Side-chain swaps in an antibody against a peptidylprolyl isomerase

Target, a eukaryotic peptidylprolyl isomerase or one domain of it: MQTTGSGIQYQVTKQGDGGAKPPKGTKVKAHYTGWLKGFNDGPAFDSSRTKGRFFEFQAGVGQVIPGWDEMICDMTKGEARNIILPPNMAYGSRGAGGVIPPNATLYFEMELVDF

Starting antibody, heavy and light variable domains: VH: QVQLVQSGAEVKKPGSSVKVSCKASGGSLSYYIVGWVRQAPGQGLEWVGSVYPPIGRPNYARKFQGRVTITADKSSNIAYMELTSLRFEDTAVYYCARTLSLVGTLYRDPPSYGLLVWGQGTTVTVSS VL: QSALTQPPSASGSPGQSVTISCTGTYNDGGDIDYVSWYQQHAGKVPKLMIFEDSKRPSGVPDRFSGSKSGNTASLTVSGLQAEDEADYYCSSWDSDKYQLVFGGGTKLTVL

The site includes an aromatic cluster (Tyr32, Phe55, Trp68, Tyr91, Phe108), a strand carrying Phe45 and Asp46, nearby Lys51 and Arg53, and loops at Gly62 to Ile65 and Arg94 to Pro102. Numbering is sequential along each chain, and residues not marked heavy or light belong to the target. All structures and effects here are predicted, not measured.

1. Heavy Y31N/R108V. Heavy Tyr31 rests against target Asp46 and Lys51 and hydrogen-bonds to Thr50. Heavy Arg108 lies on Val64 and bonds to the backbone of Gly62 and Gln63. The mutant's predicted grip on the target loosens. The asparagine only grazes Lys51, and the valine gives up the Gly62 bond. Either shortened side chain could be responsible.

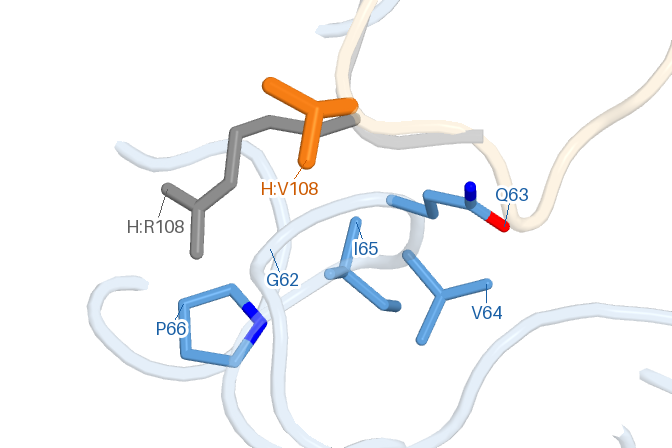
Heavy R108V beside target Gly62 to Pro66, with the old side chain gray, the new one orange and the target blue. Here and below, any dashes link polar atoms that lie close in one sampled model; the text counts only contacts that most of the models share.

2. Heavy L102E/Y107R. Heavy Leu102 just brushes target Arg53, while heavy Tyr107 lies on Phe55 and bonds through its backbone to Tyr91. If you make these swaps, predicted binding goes up, and this mutant becomes the running best. The glutamate forms a salt bridge with Arg53. The arginine keeps the tyrosine's contacts and adds a hydrogen bond to the Glu56 backbone. Charge pairing is a plausible explanation, but this mutant cannot separate the swaps.

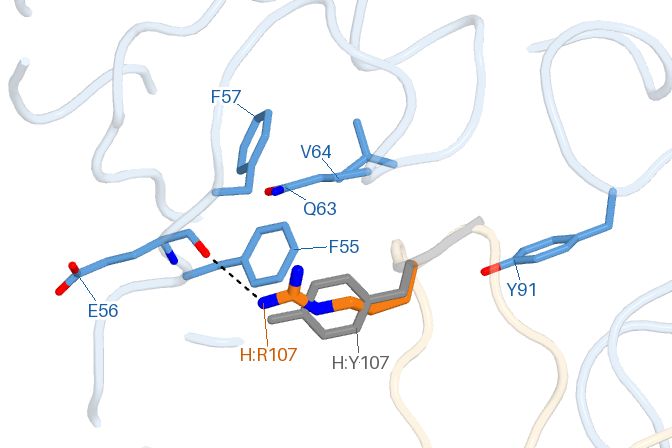
Heavy Y107R with target Phe55, Glu56 and Tyr91.

3. Light Y98H. Light Tyr98 covers target Gly97, Gly98 and Pro102 and hydrogen-bonds to the backbone of Gly98 and Ile100. Once the swap is made, the modelled interaction is preserved at about the level of the running best. Histidine retains only the Pro102 contact, so the others seem to add little. The tyrosine stays.

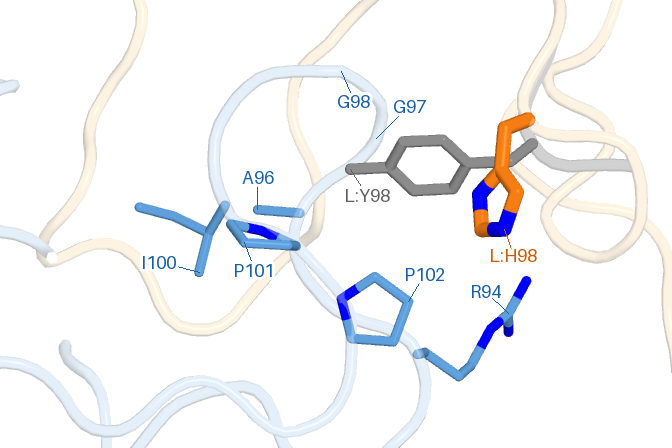
Light Y98H with target Gly97, Gly98, Ile100 and Pro102.

4. Heavy E102D. Heavy Glu102 pairs with target Arg53. The shorter acid's predicted grip loosens. Aspartate bridges to Lys51 as well as Arg53, but heavy Arg107 loses touch with Phe55 and Glu56. Pairing at shorter reach may pull the loop out of position, so an added salt bridge need not be a gain.

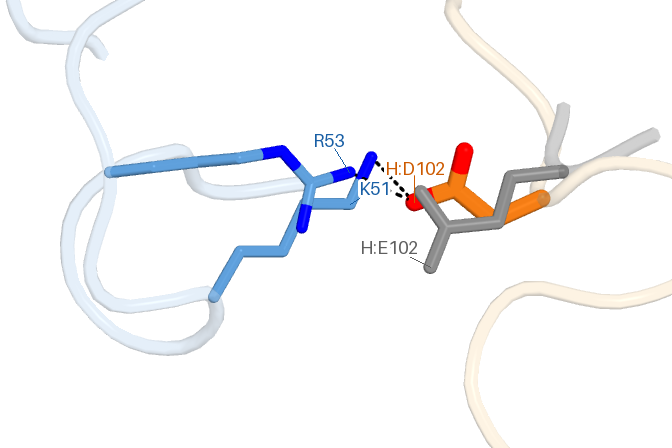
Heavy E102D with target Lys51 and Arg53.

5. Heavy P54E. Heavy Pro54 skims target Pro43, Ala44 and Phe45. If you put glutamate here, computed binding goes down. The contacts remain just as faint and do not explain the drop. Proline's rigidity may help shape this loop.

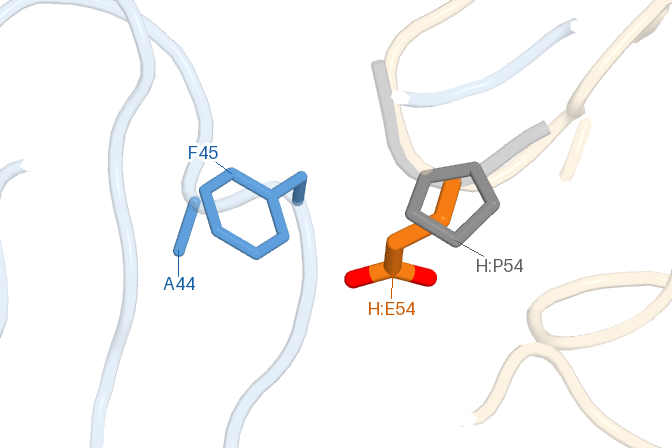
Heavy P54E with target Ala44 and Phe45.

6. Heavy I33F/light D33P. Heavy Ile33 sits against target Val99, and light Asp33 forms a salt bridge with Arg94. With these swaps, the predicted interaction is undermined. The phenylalanine spreads onto Gly97 and Gly98, but the salt bridge disappears and heavy Pro111 leaves Gly97. Crowding, the lost charge pair or both could be at fault.

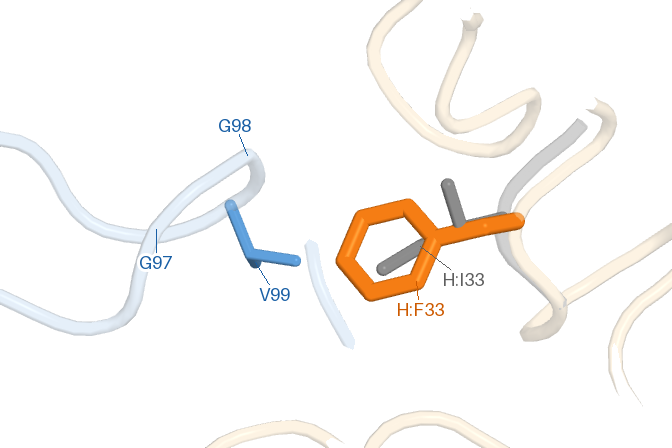
Heavy I33F with target Gly97, Gly98 and Val99.

7. Heavy Y113E. Heavy Tyr113 lies against target Gly97 and hydrogen-bonds to its backbone. The mutant's modelled grip loosens. Glutamate still touches Gly97 but loses the bond, and heavy Pro111 slips off the same glycine. A carboxylate cannot donate a hydrogen to a backbone carbonyl, which may make it a poor fit here.

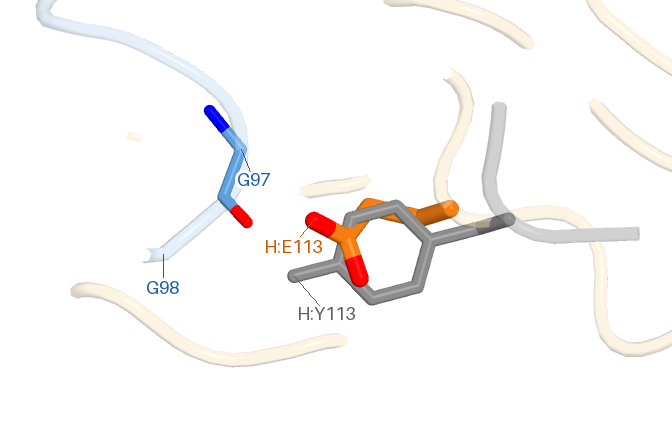
Heavy Y113E with target Gly97 and Gly98.

8. Heavy V103I/light S95T. Heavy Val103 contacts target Val99, and light Ser95 hydrogen-bonds to Arg94. If you enlarge both slightly, predicted binding stays put. Isoleucine still meets Val99, while threonine makes no lasting contact. Small gains and losses may cancel, and neither swap is kept.

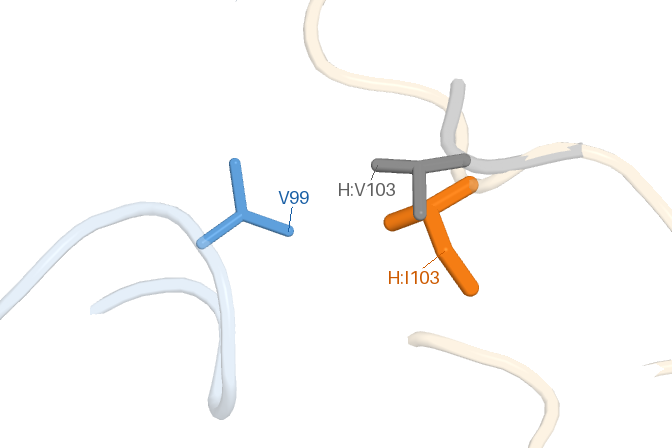
Heavy V103I with target Val99.

9. Heavy G104N. Heavy Gly104 has only a glancing contact with target Tyr91. Once asparagine is in place, the predicted interaction is strengthened, giving a new running best. The new side chain hydrogen-bonds to Tyr32 and rests on Phe55. Nearby, heavy Glu102 settles against Lys51, and the backbones of heavy Val103 and Thr105 bond to Lys51 and Asp46 respectively, although heavy Arg107 releases Glu56. The amide probably fills unused space and steadies the loop.

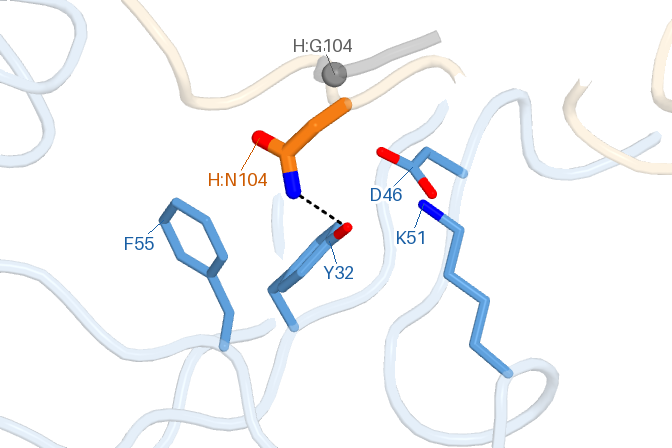
Heavy G104N with target Tyr32, Asp46, Lys51 and Phe55.

10. Heavy R107V/light Y98I. Heavy Arg107 contacts target Phe55 and Tyr91, while light Tyr98 bonds to the Ile100 backbone and touches Pro102. The mutant's computed grip neither tightens nor loosens, and the running best stands. Valine keeps the arginine's contacts, whereas isoleucine finds no stable partner. Light Tyr98 again looks dispensable, though new contacts from heavy Arg108 to Gly62 and Val64 may compensate.

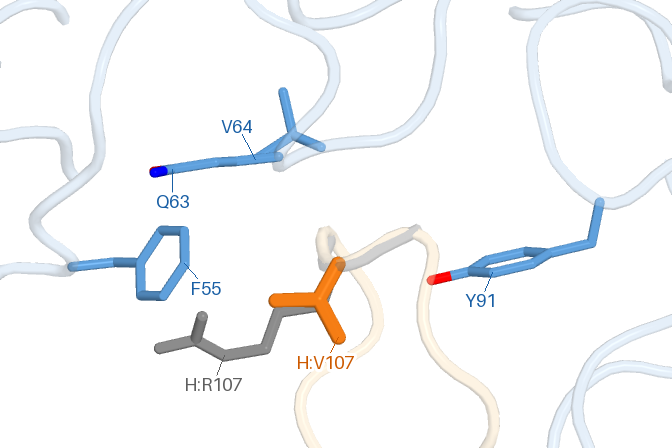
Heavy R107V with target Phe55 and Tyr91.

11. Heavy I55F. Heavy Ile55 nestles against target Pro43 and Phe45. If you make this swap, predicted binding goes down. The ring keeps those neighbours and also reaches Leu36, so lost contacts are not the explanation. It may fit this hydrophobic patch less comfortably than a compact, branched side chain.

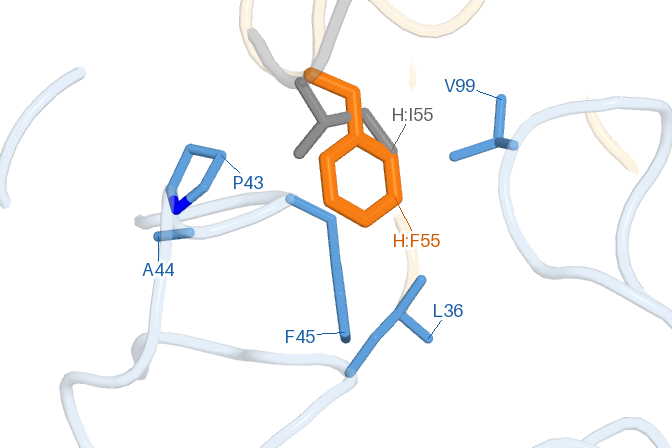
Heavy I55F with target Leu36, Pro43 and Phe45.

12. Heavy Y113Q/light S95Y. Heavy Tyr113 touches and hydrogen-bonds to target Gly97, and light Ser95 bonds to Arg94. With both replaced, the modelled interaction is roughly preserved, and neither swap is adopted. Glutamine keeps the Gly97 bond that glutamate lost, consistent with a need for a donor. However, the new tyrosine lies on Arg94 and bonds to Gly97, and light Asp28 pairs with Arg94, which could mask a cost.

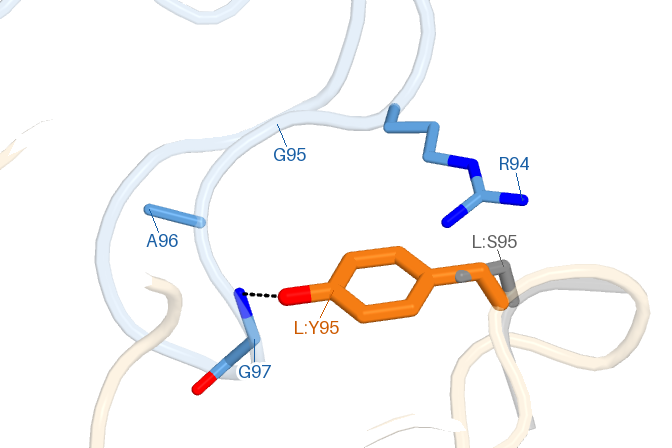
Light S95Y with target Arg94 to Gly97.

13. Light D31E. Light Asp31 is only marginally in contact with target Arg94. The longer acid's predicted grip is about the same. Glutamate makes no persistent contact, suggesting that this position is too peripheral to matter much. The aspartate remains.

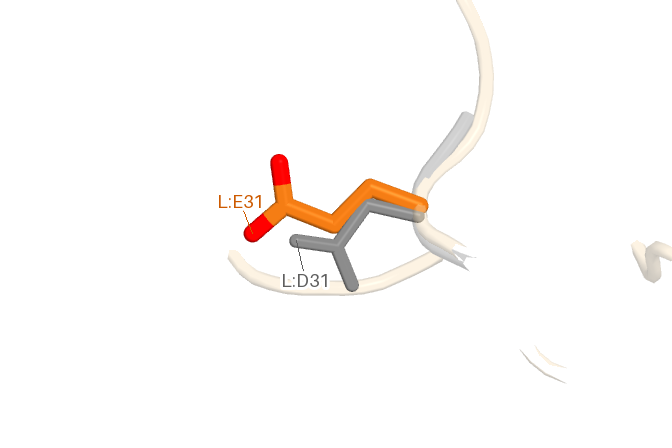
Light D31E, with no target residue close enough to draw.

14. Heavy I55S/E102R. Heavy Ile55 contacts target Pro43 and Phe45, and heavy Glu102 pairs with Lys51 and Arg53. If you make these swaps, computed binding goes down. Serine loses Pro43, and the arginine puts positive charge next to Arg53 where salt bridges had been. Repulsion and reduced hydrophobic contact are both plausible causes.

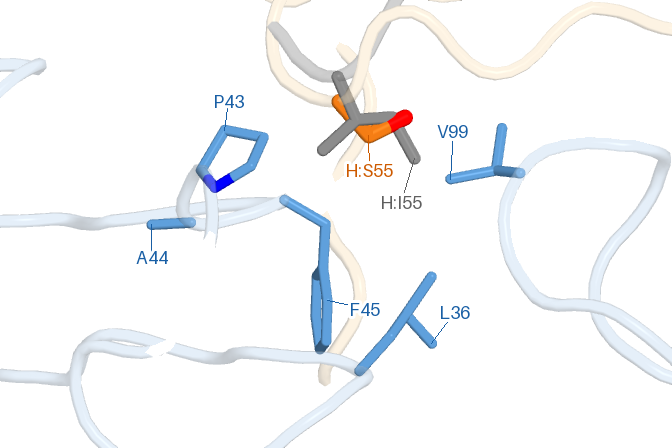
Heavy I55S with target Pro43 and Phe45.

15. Heavy R107Y. Heavy Arg107 lies on target Phe55, with its backbone bonded to Tyr91. Once the original tyrosine is restored, the predicted interaction is essentially preserved, with the same contacts. This points to heavy L102E as the useful swap in mutant 2, although heavy Asn104 has since changed the surroundings. The running best keeps its arginine.

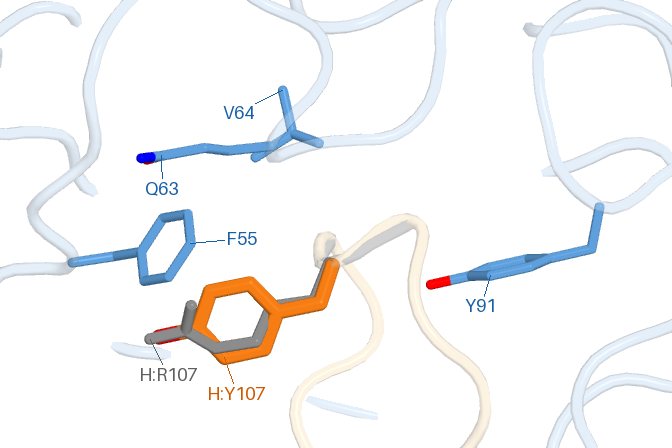
Heavy R107Y with target Phe55 and Tyr91.

16. Heavy R107K/light D31G. Heavy Arg107 contacts target Phe55 and Tyr91, and light Asp31 grazes Arg94. The modelled grip neither tightens nor loosens, so neither swap is retained. Lysine reproduces the arginine's contacts, and glycine stays clear of the target. Heavy position 107 probably tolerates variety because its hydrogen bond comes from the backbone and many side chains can lean on Phe55.

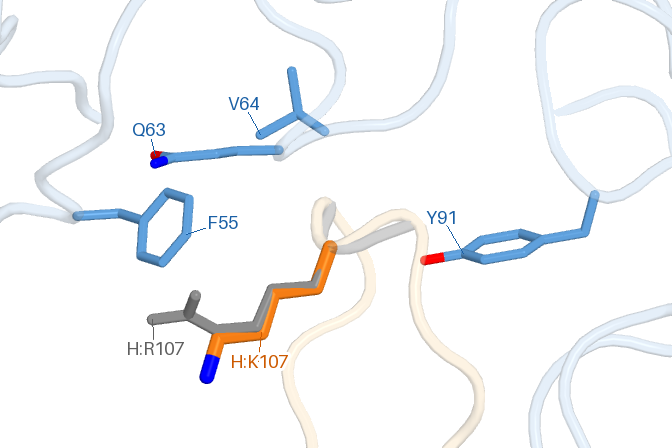
Heavy R107K with target Phe55 and Tyr91.

17. Heavy Y52N. Heavy Tyr52 packs against target Phe45 and Val99 and hydrogen-bonds to the Phe45 backbone. If you substitute asparagine, predicted binding falls sharply. The short side chain hardly reaches either residue. Heavy Tyr31, Ile33 and Glu102 also lose packing against Asp46, Val99 and Lys51 respectively. The tyrosine likely anchors this whole side of the interface.

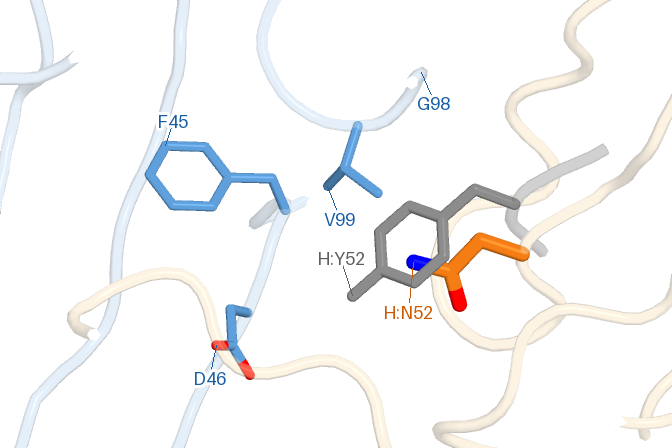
Heavy Y52N with target Phe45, Asp46, Gly98 and Val99.

The best design overall is mutant 9, carrying heavy L102E/G104N/Y107R. It is predicted to bind far better than the starting antibody, and its interface is modelled with confidence.

Final antibody: VH: QVQLVQSGAEVKKPGSSVKVSCKASGGSLSYYIVGWVRQAPGQGLEWVGSVYPPIGRPNYARKFQGRVTITADKSSNIAYMELTSLRFEDTAVYYCARTLSEVNTLRRDPPSYGLLVWGQGTTVTVSS VL: QSALTQPPSASGSPGQSVTISCTGTYNDGGDIDYVSWYQQHAGKVPKLMIFEDSKRPSGVPDRFSGSKSGNTASLTVSGLQAEDEADYYCSSWDSDKYQLVFGGGTKLTVL

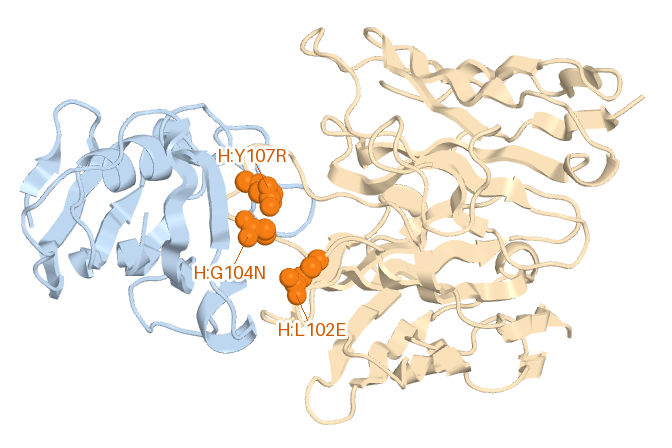
The final complex, with the target pale blue, the antibody pale orange and the side chains that differ from the start as orange spheres.

For this target, the predictions favor a tyrosine at heavy 52 spanning Phe45 and Val99, an asparagine at heavy 104 bonding to Tyr32, and an acid of glutamate's length at heavy 102 facing Lys51 and Arg53. They also favor proline at heavy 54, isoleucine at heavy 55 and, more tentatively, a hydrogen-bond donor at heavy 113 for the Gly97 backbone. Heavy Leu106 sits in the aromatic cluster and looks central, but is never varied. Heavy Tyr31, Ile33 and Arg108 and light Asp33 are sensible to keep, though they are tested only in pairs.

Heavy 107 and light 31 and 98 appear permissive. The predictions argue against shrinking heavy Tyr52, shortening heavy Glu102, putting a bulky ring at heavy 55 or an acid at heavy 54 or 113, and probably against placing positive charge beside target Arg53.